The target is the 16S rRNA (guanine(966)-N(2))-methyltransferase RsmD from Veillonella.

Target sequence: MRIIGGTAKGHTIKSPKGMDTRPTLDRVRESIFNVLAHRGIFGTRVLDLFSGTGAVAIEALSRGAESAIAVDYRTGKLIRENAEHCRVLDRIQIIPKKLSQLKHFIGDQQFDYIFSDPPYENGFIQETIDFVVAHDALADDGVLVLEHHKDEAFTMPPEWECIKEQKFGYTLVSYFVKHSERS

Starting minibinder: MERRRRIARLLEAIMREAQRMAYEARRARRRAGNSERAEEYRRLEEELHEIWERARRILSELQ

Computed backbone of the complex, before any changes:
């Protein structure tokens, strides 16, 4: 796995399952950042839920994001190692907690981009949505990016809009924006 | 070359401040709504991004 663009382009990202590299993952991440390029990454703040290796947060930081928060209850040391290797450790906060504990650490902060790529278990996508809505974590012009199985059911608030969806085999990447004024 | 290291650190500081200023400009643009001031903040974000890119390029050439 490698960082695709920005200051850390070409740097290797270590995997928690021993060197299991999946070219599809690099392709998905590249596609995500191609979609987001029109809105801009430079100077943004990013929340990366279920961060795993930290690759998404680190990619955003490499492309000029102002800062990122990477959340994963299992992989904090791996995220730190990858962020240090990519020379972005000074702009990433690593929270080794479950999503249910996250409010305490982020308070009233809002993010320009929120990413969520949970395990394929039912309910984690809905848990992400519920958290983002309950804590008003997405900035008014921000984007929520959900990587999910095509068969996973979830419900968005009616005022949120899916502006794009991409398919990568059984995986969908869906992009949501918040419409704050519907009247 | 100690001078090159000092120049590199200065360029990195410029890049970091450009990122911070761009974040603040983005927030200010949101508060300005659909006004002429919002367009001014949008242009400032673009100029800060250009400053960041130029500093990055110079830094790359020093290394």
């Amino acid at each position: 796995m490698r960082i695709i663009g920005g200051t850390a382009k070409g740097h290797t990202i270590k995997s928690p399952k021993g060197m299991d590299t999946r070219p599809t993952l690099d392709r998905v991440r590249e596609s995500i950042f191609n979609v987001l390029a029109h809105r801009g990454i430079f100077g943004t703040r990013v929340l990366d839920l279920f961060s795993g290796t930290g690759a998404v947060a680190i990619e955003a930081l490499s492309r000029g994001a102002e800062s990122a928060i990477a959340v994963d209850y299992r992989t904090g040391k791996l995220i730190r190692e990858n962020a240090e290797h990519c020379r972005v450790l000074d702009r990433i906060q690593i929270i080794p907690k479950k999503l249910s504990q996250l409010k305490h650490f982020i308070g009233d902060q809002q993010f320009d981009y929120i990413f969520s790529d949970p395990p394929y278990e039912n309910g984690f996508i809905q848990e992400t949505i519920d958290f983002v809505v309950a804590h008003d974590a997405l900035a008014d012009d921000g984007v929520l990016v959900l990587e999910h199985h095509k068969d996973e059911a979830f419900t968005m608030p009616p005022e949120w809009e899916c502006i794009k969806e991409q398919k990568f085999g059984y995986t969908l990447v869906s992009y949501f924006v918040k419409h704050s004024e519907r009247s | 070359m100690e001078r090159r290291r000092r120049i590199a650190r200065l360029l990195e500081a410029i890049m970091r401040e450009a990122q911070r200023m761009a974040y603040e400009a983005r927030r200010a643009r949101r508060r300005a709504g659909n006004s002429e001031r919002a367009e001014e903040y949008r242009r400032l974000e673009e100029e800060l991004h250009e400053i960041w890119e130029r500093a990055r390029r110079i830094l790359s050439e020093l290394q």

Every structure and every change in binding described here comes from computation, not from measurement.

## Candidate 1: position 26

Q: What happens with Arg26→Ala, in the binder's first helix?

A: The predicted loss is large. Arg26 rests against the target's Thr44 and forms a salt bridge with its Asp112, and with alanine the model finds no reliable way to place the binder. A methyl group offers neither reach nor charge, so one or both probably matter here. The starting design remains the incumbent, the best so far.

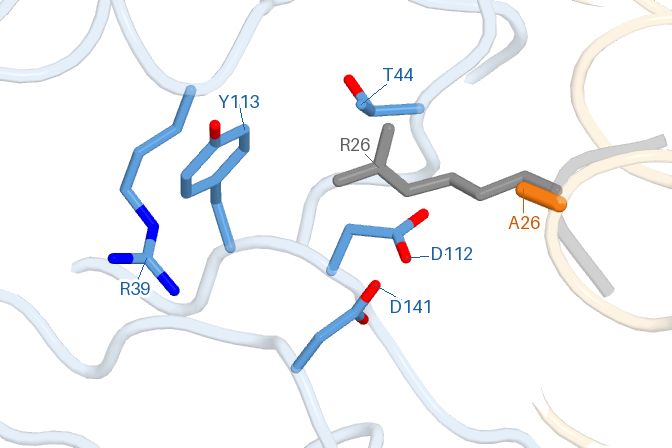
Arg26→Ala near the target's Thr44, Asp112 and Asp141, with the old side chain gray, the new one orange and target residues blue. Here and below, any dashes link polar atoms that lie close in one sampled model; the description keeps to bonds found in a majority of the models.

## Candidate 2: position 22

Q: How does Ala22→Met, one turn earlier in that helix, affect the design?

A: It is expected to hurt badly. The binder's Ala22 sits against the target's Phe42, whereas the methionine version has no dependable bound arrangement. Methionine suits an aromatic neighbor chemically, so the likely trouble is lack of room. Alanine stays.

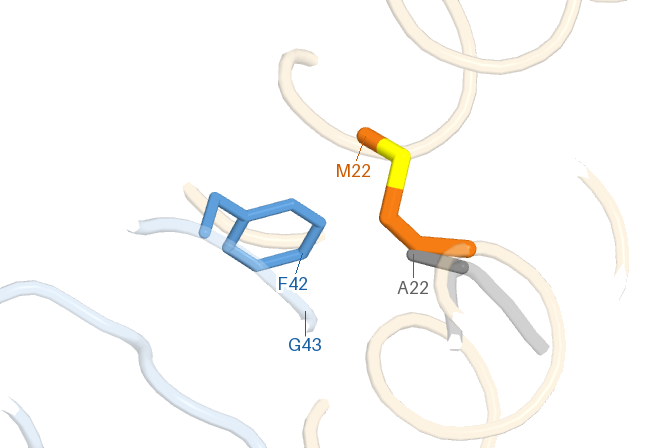
Ala22→Met beside the target's Phe42 and Gly43.

## Candidate 3: position 22

Q: What about a charged side chain there, Ala22→Lys?

A: The predicted effect is strongly negative, and the candidate is dropped. Alanine's snug contact with the target's Phe42 gives way to an uncertain complex. Lysine probably crowds the site as methionine would, and burying its charge could add to the cost.

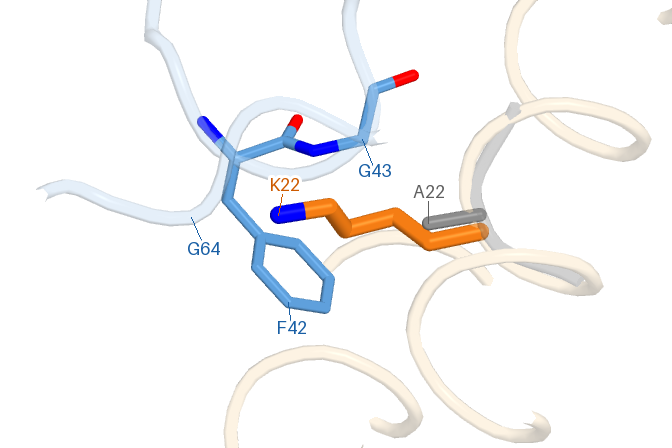
Ala22→Lys, laid onto the incumbent's pose, with the target's Phe42, Gly43 and Gly64.

## Candidate 4: position 22

Q: How does the branched, nonpolar choice Ala22→Leu fare?

A: It brings a large predicted loss, again without a trustworthy placement on the target. Methionine, lysine and leucine differ in shape and charge, but all are bigger than alanine. The simplest inference is that the helix lies too close to the target's Phe42 to admit them, and Ala22 is kept.

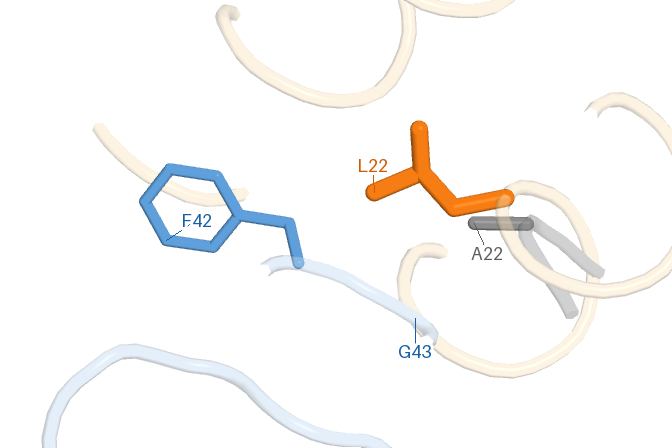
Ala22→Leu next to the target's Phe42 and Gly43.

## Candidate 5: position 16

Q: What does Arg16→Gln do in the first helix?

A: This replacement is expected to hurt. Arg16 makes a salt bridge with the target's Glu66, hydrogen bonds to that residue's backbone and leans on Arg91. Gln16 trades all this for a hydrogen bond to the target's Asp90.

Nearby, the binder's Gln19 gains contact with the target's Gly64 and hydrogen bonds to the backbone of Gly64 and Ala65, while the binder's Arg26 loses touch with Thr44. The new neutral bonds apparently do not repay what is lost, so the incumbent keeps its arginine.

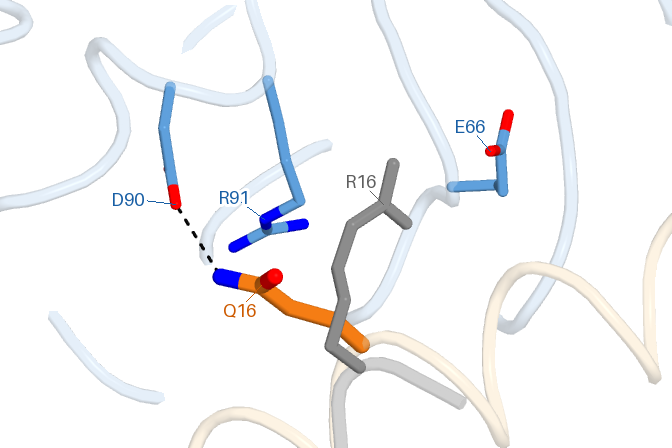
Arg16→Gln among the target's Glu66, Asp90 and Arg91.

## Candidate 6: position 52

Q: In the binder's second helix, what follows from Trp52→Gly?

A: A large predicted loss follows. Trp52 spreads its rings over the target's Thr7, Phe42 and Gly64, and with glycine no convincing complex emerges. Removing the side chain gives up that whole surface, and glycine's flexibility may also weaken the helix. Tryptophan is retained.

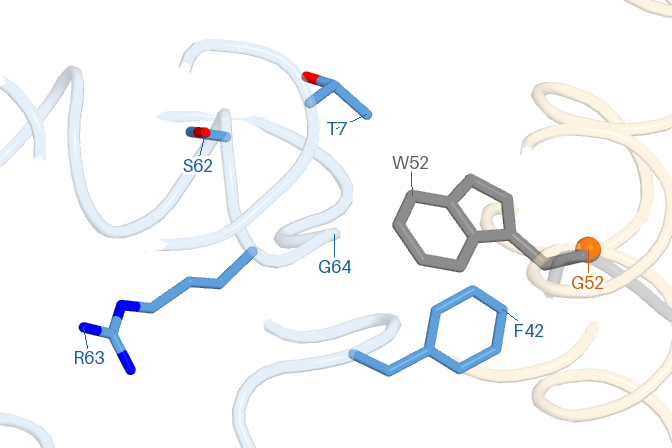
Trp52→Gly, overlaid on the incumbent's pose, with the target's Thr7, Phe42, Arg63 and Gly64.

## Candidate 7: position 56

Q: One turn further along, what is the effect of Arg56→Leu?

A: The predicted effect is positive. Both the old arginine and the new leucine lie against the target's Thr7, so the contacts alone do not explain the gain. Arginine has no salt bridge here, and a compact nonpolar side chain may simply suit threonine's methyl group better. This candidate becomes the incumbent, and Leu56 is carried forward.

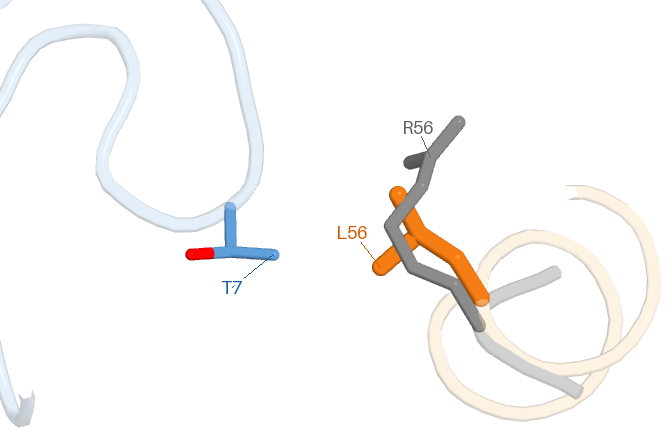
Arg56→Leu against the target's Thr7.

## Candidate 8: position 52

Q: With Leu56 in place, what does Trp52→Phe do?

A: It is expected to hurt. In the incumbent, Trp52 touches the target's Thr7, Phe42, Arg63 and Gly64, but phenylalanine holds on to Phe42 alone. The smaller ring seems unable to span the patch, and the replacement is set aside.

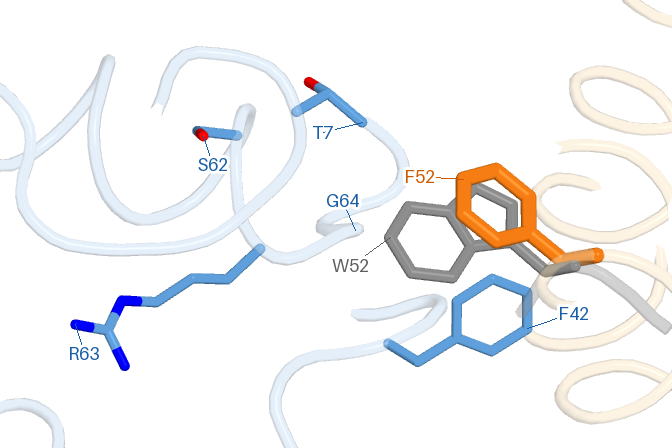
Trp52→Phe with the target's Thr7, Phe42, Arg63 and Gly64.

## Candidate 9: position 52

Q: How does the long, flexible side chain of Trp52→Lys compare?

A: The predicted loss is large, and the incumbent stands. The model can no longer settle on how the binder sits. A slender chain is probably a poor substitute for tryptophan's flat face over the target's Thr7, Phe42 and Gly64, and its positive charge would lie near the target's Arg63.

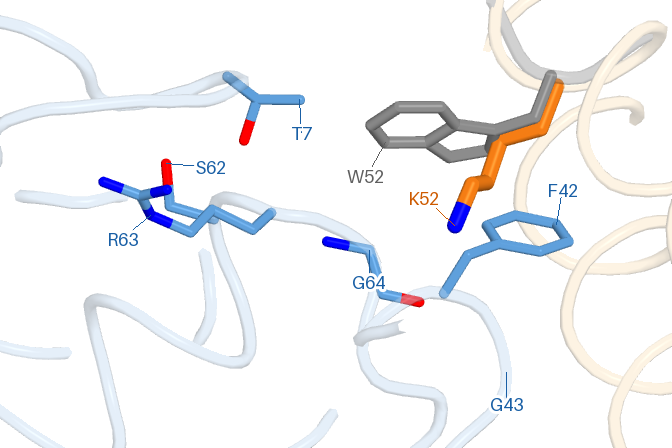
Trp52→Lys, placed on the incumbent's pose, near the target's Thr7, Phe42, Arg63 and Gly64.

## Candidate 10: position 19

Q: Back in the first helix, what comes of Gln19→Ile?

A: This one is expected to help. Gln19 contacts the target's Phe42, Glu66 and Arg91. Isoleucine keeps Phe42 and Glu66, leaves Arg91 and reaches Gly64, while the binder's Arg16 picks up a salt bridge with the target's Asp90.

A nonpolar side chain plausibly fits better between an aromatic ring and a glycine, though the new salt bridge may contribute too. The design with Ile19 and Leu56 is now the incumbent.

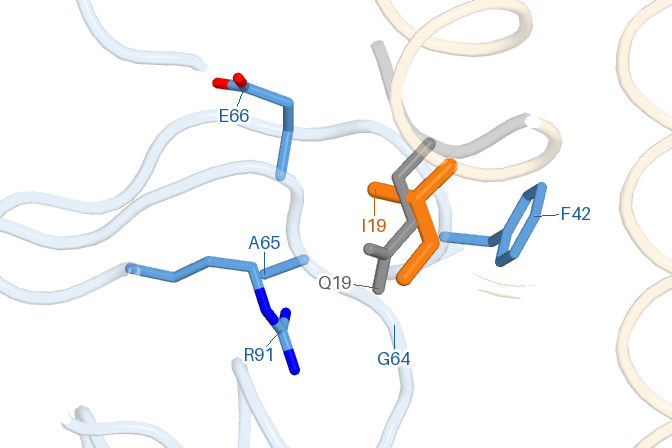
Gln19→Ile amid the target's Phe42, Gly64, Glu66 and Arg91.

## Candidate 11: position 35

Q: What does Ser35→Gly change, in the loop between the binder's helices?

A: The predicted effect is about neutral. Neither serine nor glycine makes a lasting contact with the target, and loops often tolerate glycine's extra freedom. The incumbent keeps Ser35.

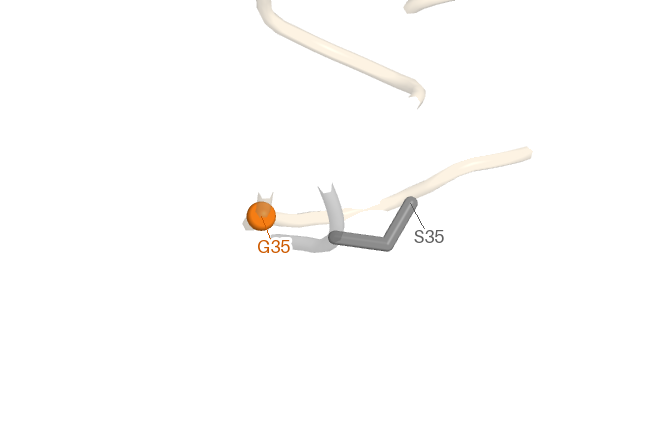
Ser35→Gly, with no target residue close enough to be drawn.

## Candidate 12: position 29

Q: How does Arg29→Lys, late in the first helix, turn out?

A: It is expected to make little difference. Arg29 forms a salt bridge with the target's Asp141, whereas lysine finds no stable partner. That bridge appears dispensable, perhaps because the binder's Arg30 also pairs with Asp141 and lysine preserves the local charge. The replacement is not adopted.

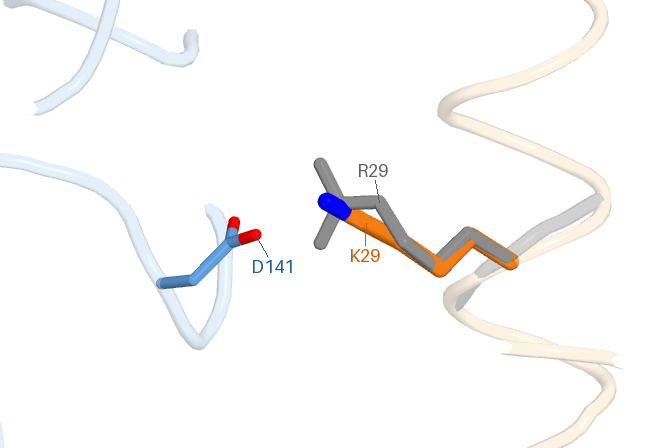
Arg29→Lys near the target's Asp141.

## Candidate 13: position 52

Q: What happens when the aromatic ring bears a hydroxyl, as in Trp52→Tyr?

A: The result is a predicted loss. Like phenylalanine, tyrosine stays on the target's Phe42 but gives up Thr7, Arg63 and Gly64. The hydroxyl does not seem to make up for the missing ring area, so Trp52 remains.

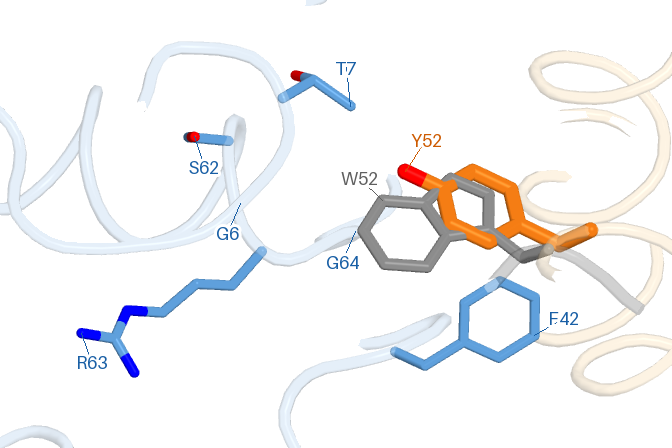
Trp52→Tyr beside the target's Thr7, Phe42, Arg63 and Gly64.

## Candidate 14: position 49

Q: What is the effect of His49→Leu in the second helix?

A: The predicted effect is negative. Leucine meets the target's Phe42 just as histidine does, and the binder's Leu48 now touches that ring too. Across on the first helix, however, Arg26 loses its contact with the target's Thr44.

The binder may have shifted a little, though the contacts do not settle the cause. More nonpolar contact with Phe42 is not automatically favored, and His49 stays.

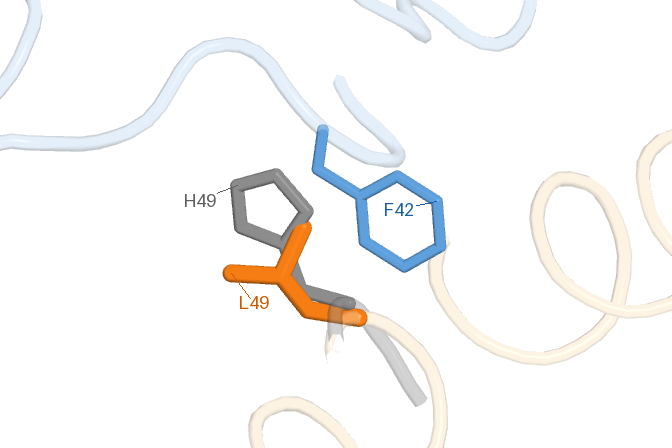
His49→Leu against the target's Phe42.

## Candidate 15: position 52

Q: How does an acidic side chain fare, with Trp52→Glu?

A: It is expected to hurt severely, and the candidate is discarded. Tryptophan's broad contact is gone and the binder's position becomes uncertain, even though the target's Arg63 offers an opposite charge nearby. Taken together, the replacements here suggest that ring area matters most: smaller aromatics keep part of the contact, while glycine, lysine and glutamate cannot secure the pose.

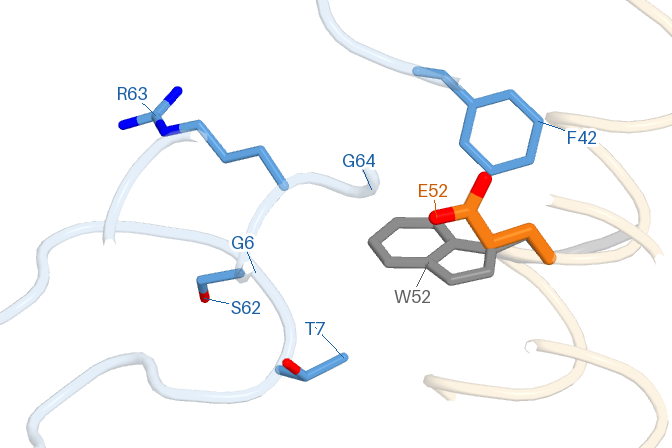
Trp52→Glu, superimposed on the incumbent's pose, with the target's Thr7, Phe42, Arg63 and Gly64.

## Candidate 16: position 20

Q: What does Arg20→Lys do in the first helix?

A: There is no clear predicted gain or loss. Arg20 only grazes the target's Glu66, and lysine makes no persistent contact. The binder's Arg16 also loses its salt bridge with the target's Asp90, which suggests that this particular pairing is not decisive. The incumbent is unchanged.

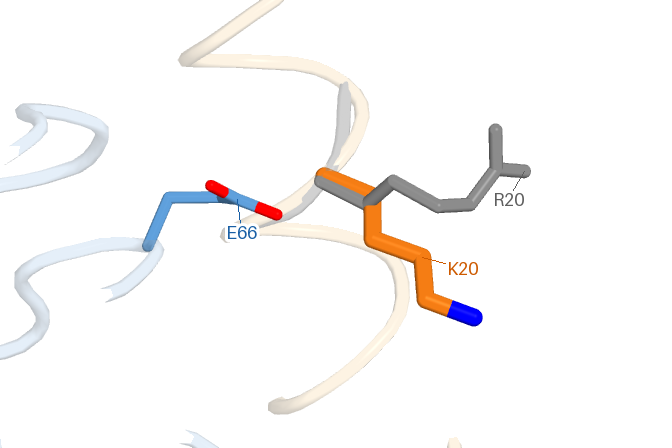
Arg20→Lys near the target's Glu66.

## Candidate 17: position 45

Q: And what of Glu45→Asn in the binder's second helix?

A: The predicted effect is negligible. Glutamate and asparagine each just brush the target's Phe42, so the position appears peripheral. The binder's Arg26 gains a hydrogen bond to the backbone of Phe42 without any evident benefit, and Glu45 is kept.

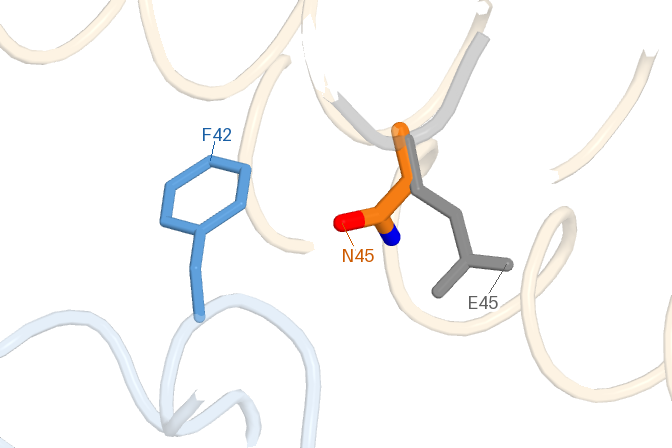
Glu45→Asn beside the target's Phe42.

## The resulting design

The best design carries Gln19→Ile and Arg56→Leu. It shows a predicted gain over the start, and its interface is modelled with confidence.

Final sequence: MERRRRIARLLEAIMREAIRMAYEARRARRRAGNSERAEEYRRLEEELHEIWERALRILSELQ

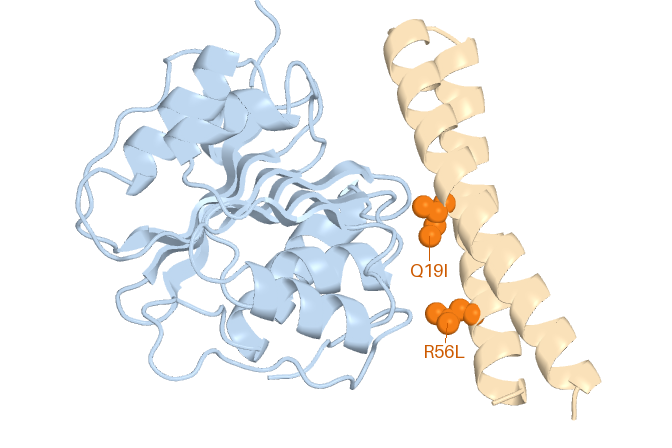
The whole final complex, with the target pale blue, the binder pale orange and the side chains that differ from the start as orange spheres.

## What this target wants

The predictions favor a binder that fits closely around the target's Phe42 and the neighboring Thr7 and Gly64. That means a broad tryptophan at binder position 52, a small alanine at 22, and nonpolar side chains at 19 and 56, here isoleucine and leucine. Histidine is preferred to leucine at 49.

Around this core, they favor arginines facing the target's acidic residues. Arg26 pairs with Asp112 while resting on Thr44, and Arg16 outperforms glutamine near Glu66 and Asp90, despite ending up close to the like charge of the target's Arg91. The binder's Arg30 pairs with Asp112 and Asp141, and its Tyr23 lies on Gly43, Arg45 and Glu66 with a hydrogen bond to Arg45, but neither is tested by replacement.

Binder positions 20, 29, 35 and 45 tolerate the modest replacements tried. The changes to avoid, according to the predictions, are adding bulk at 22, shrinking or charging the side chain at 52, and giving up the arginine at 16 or 26.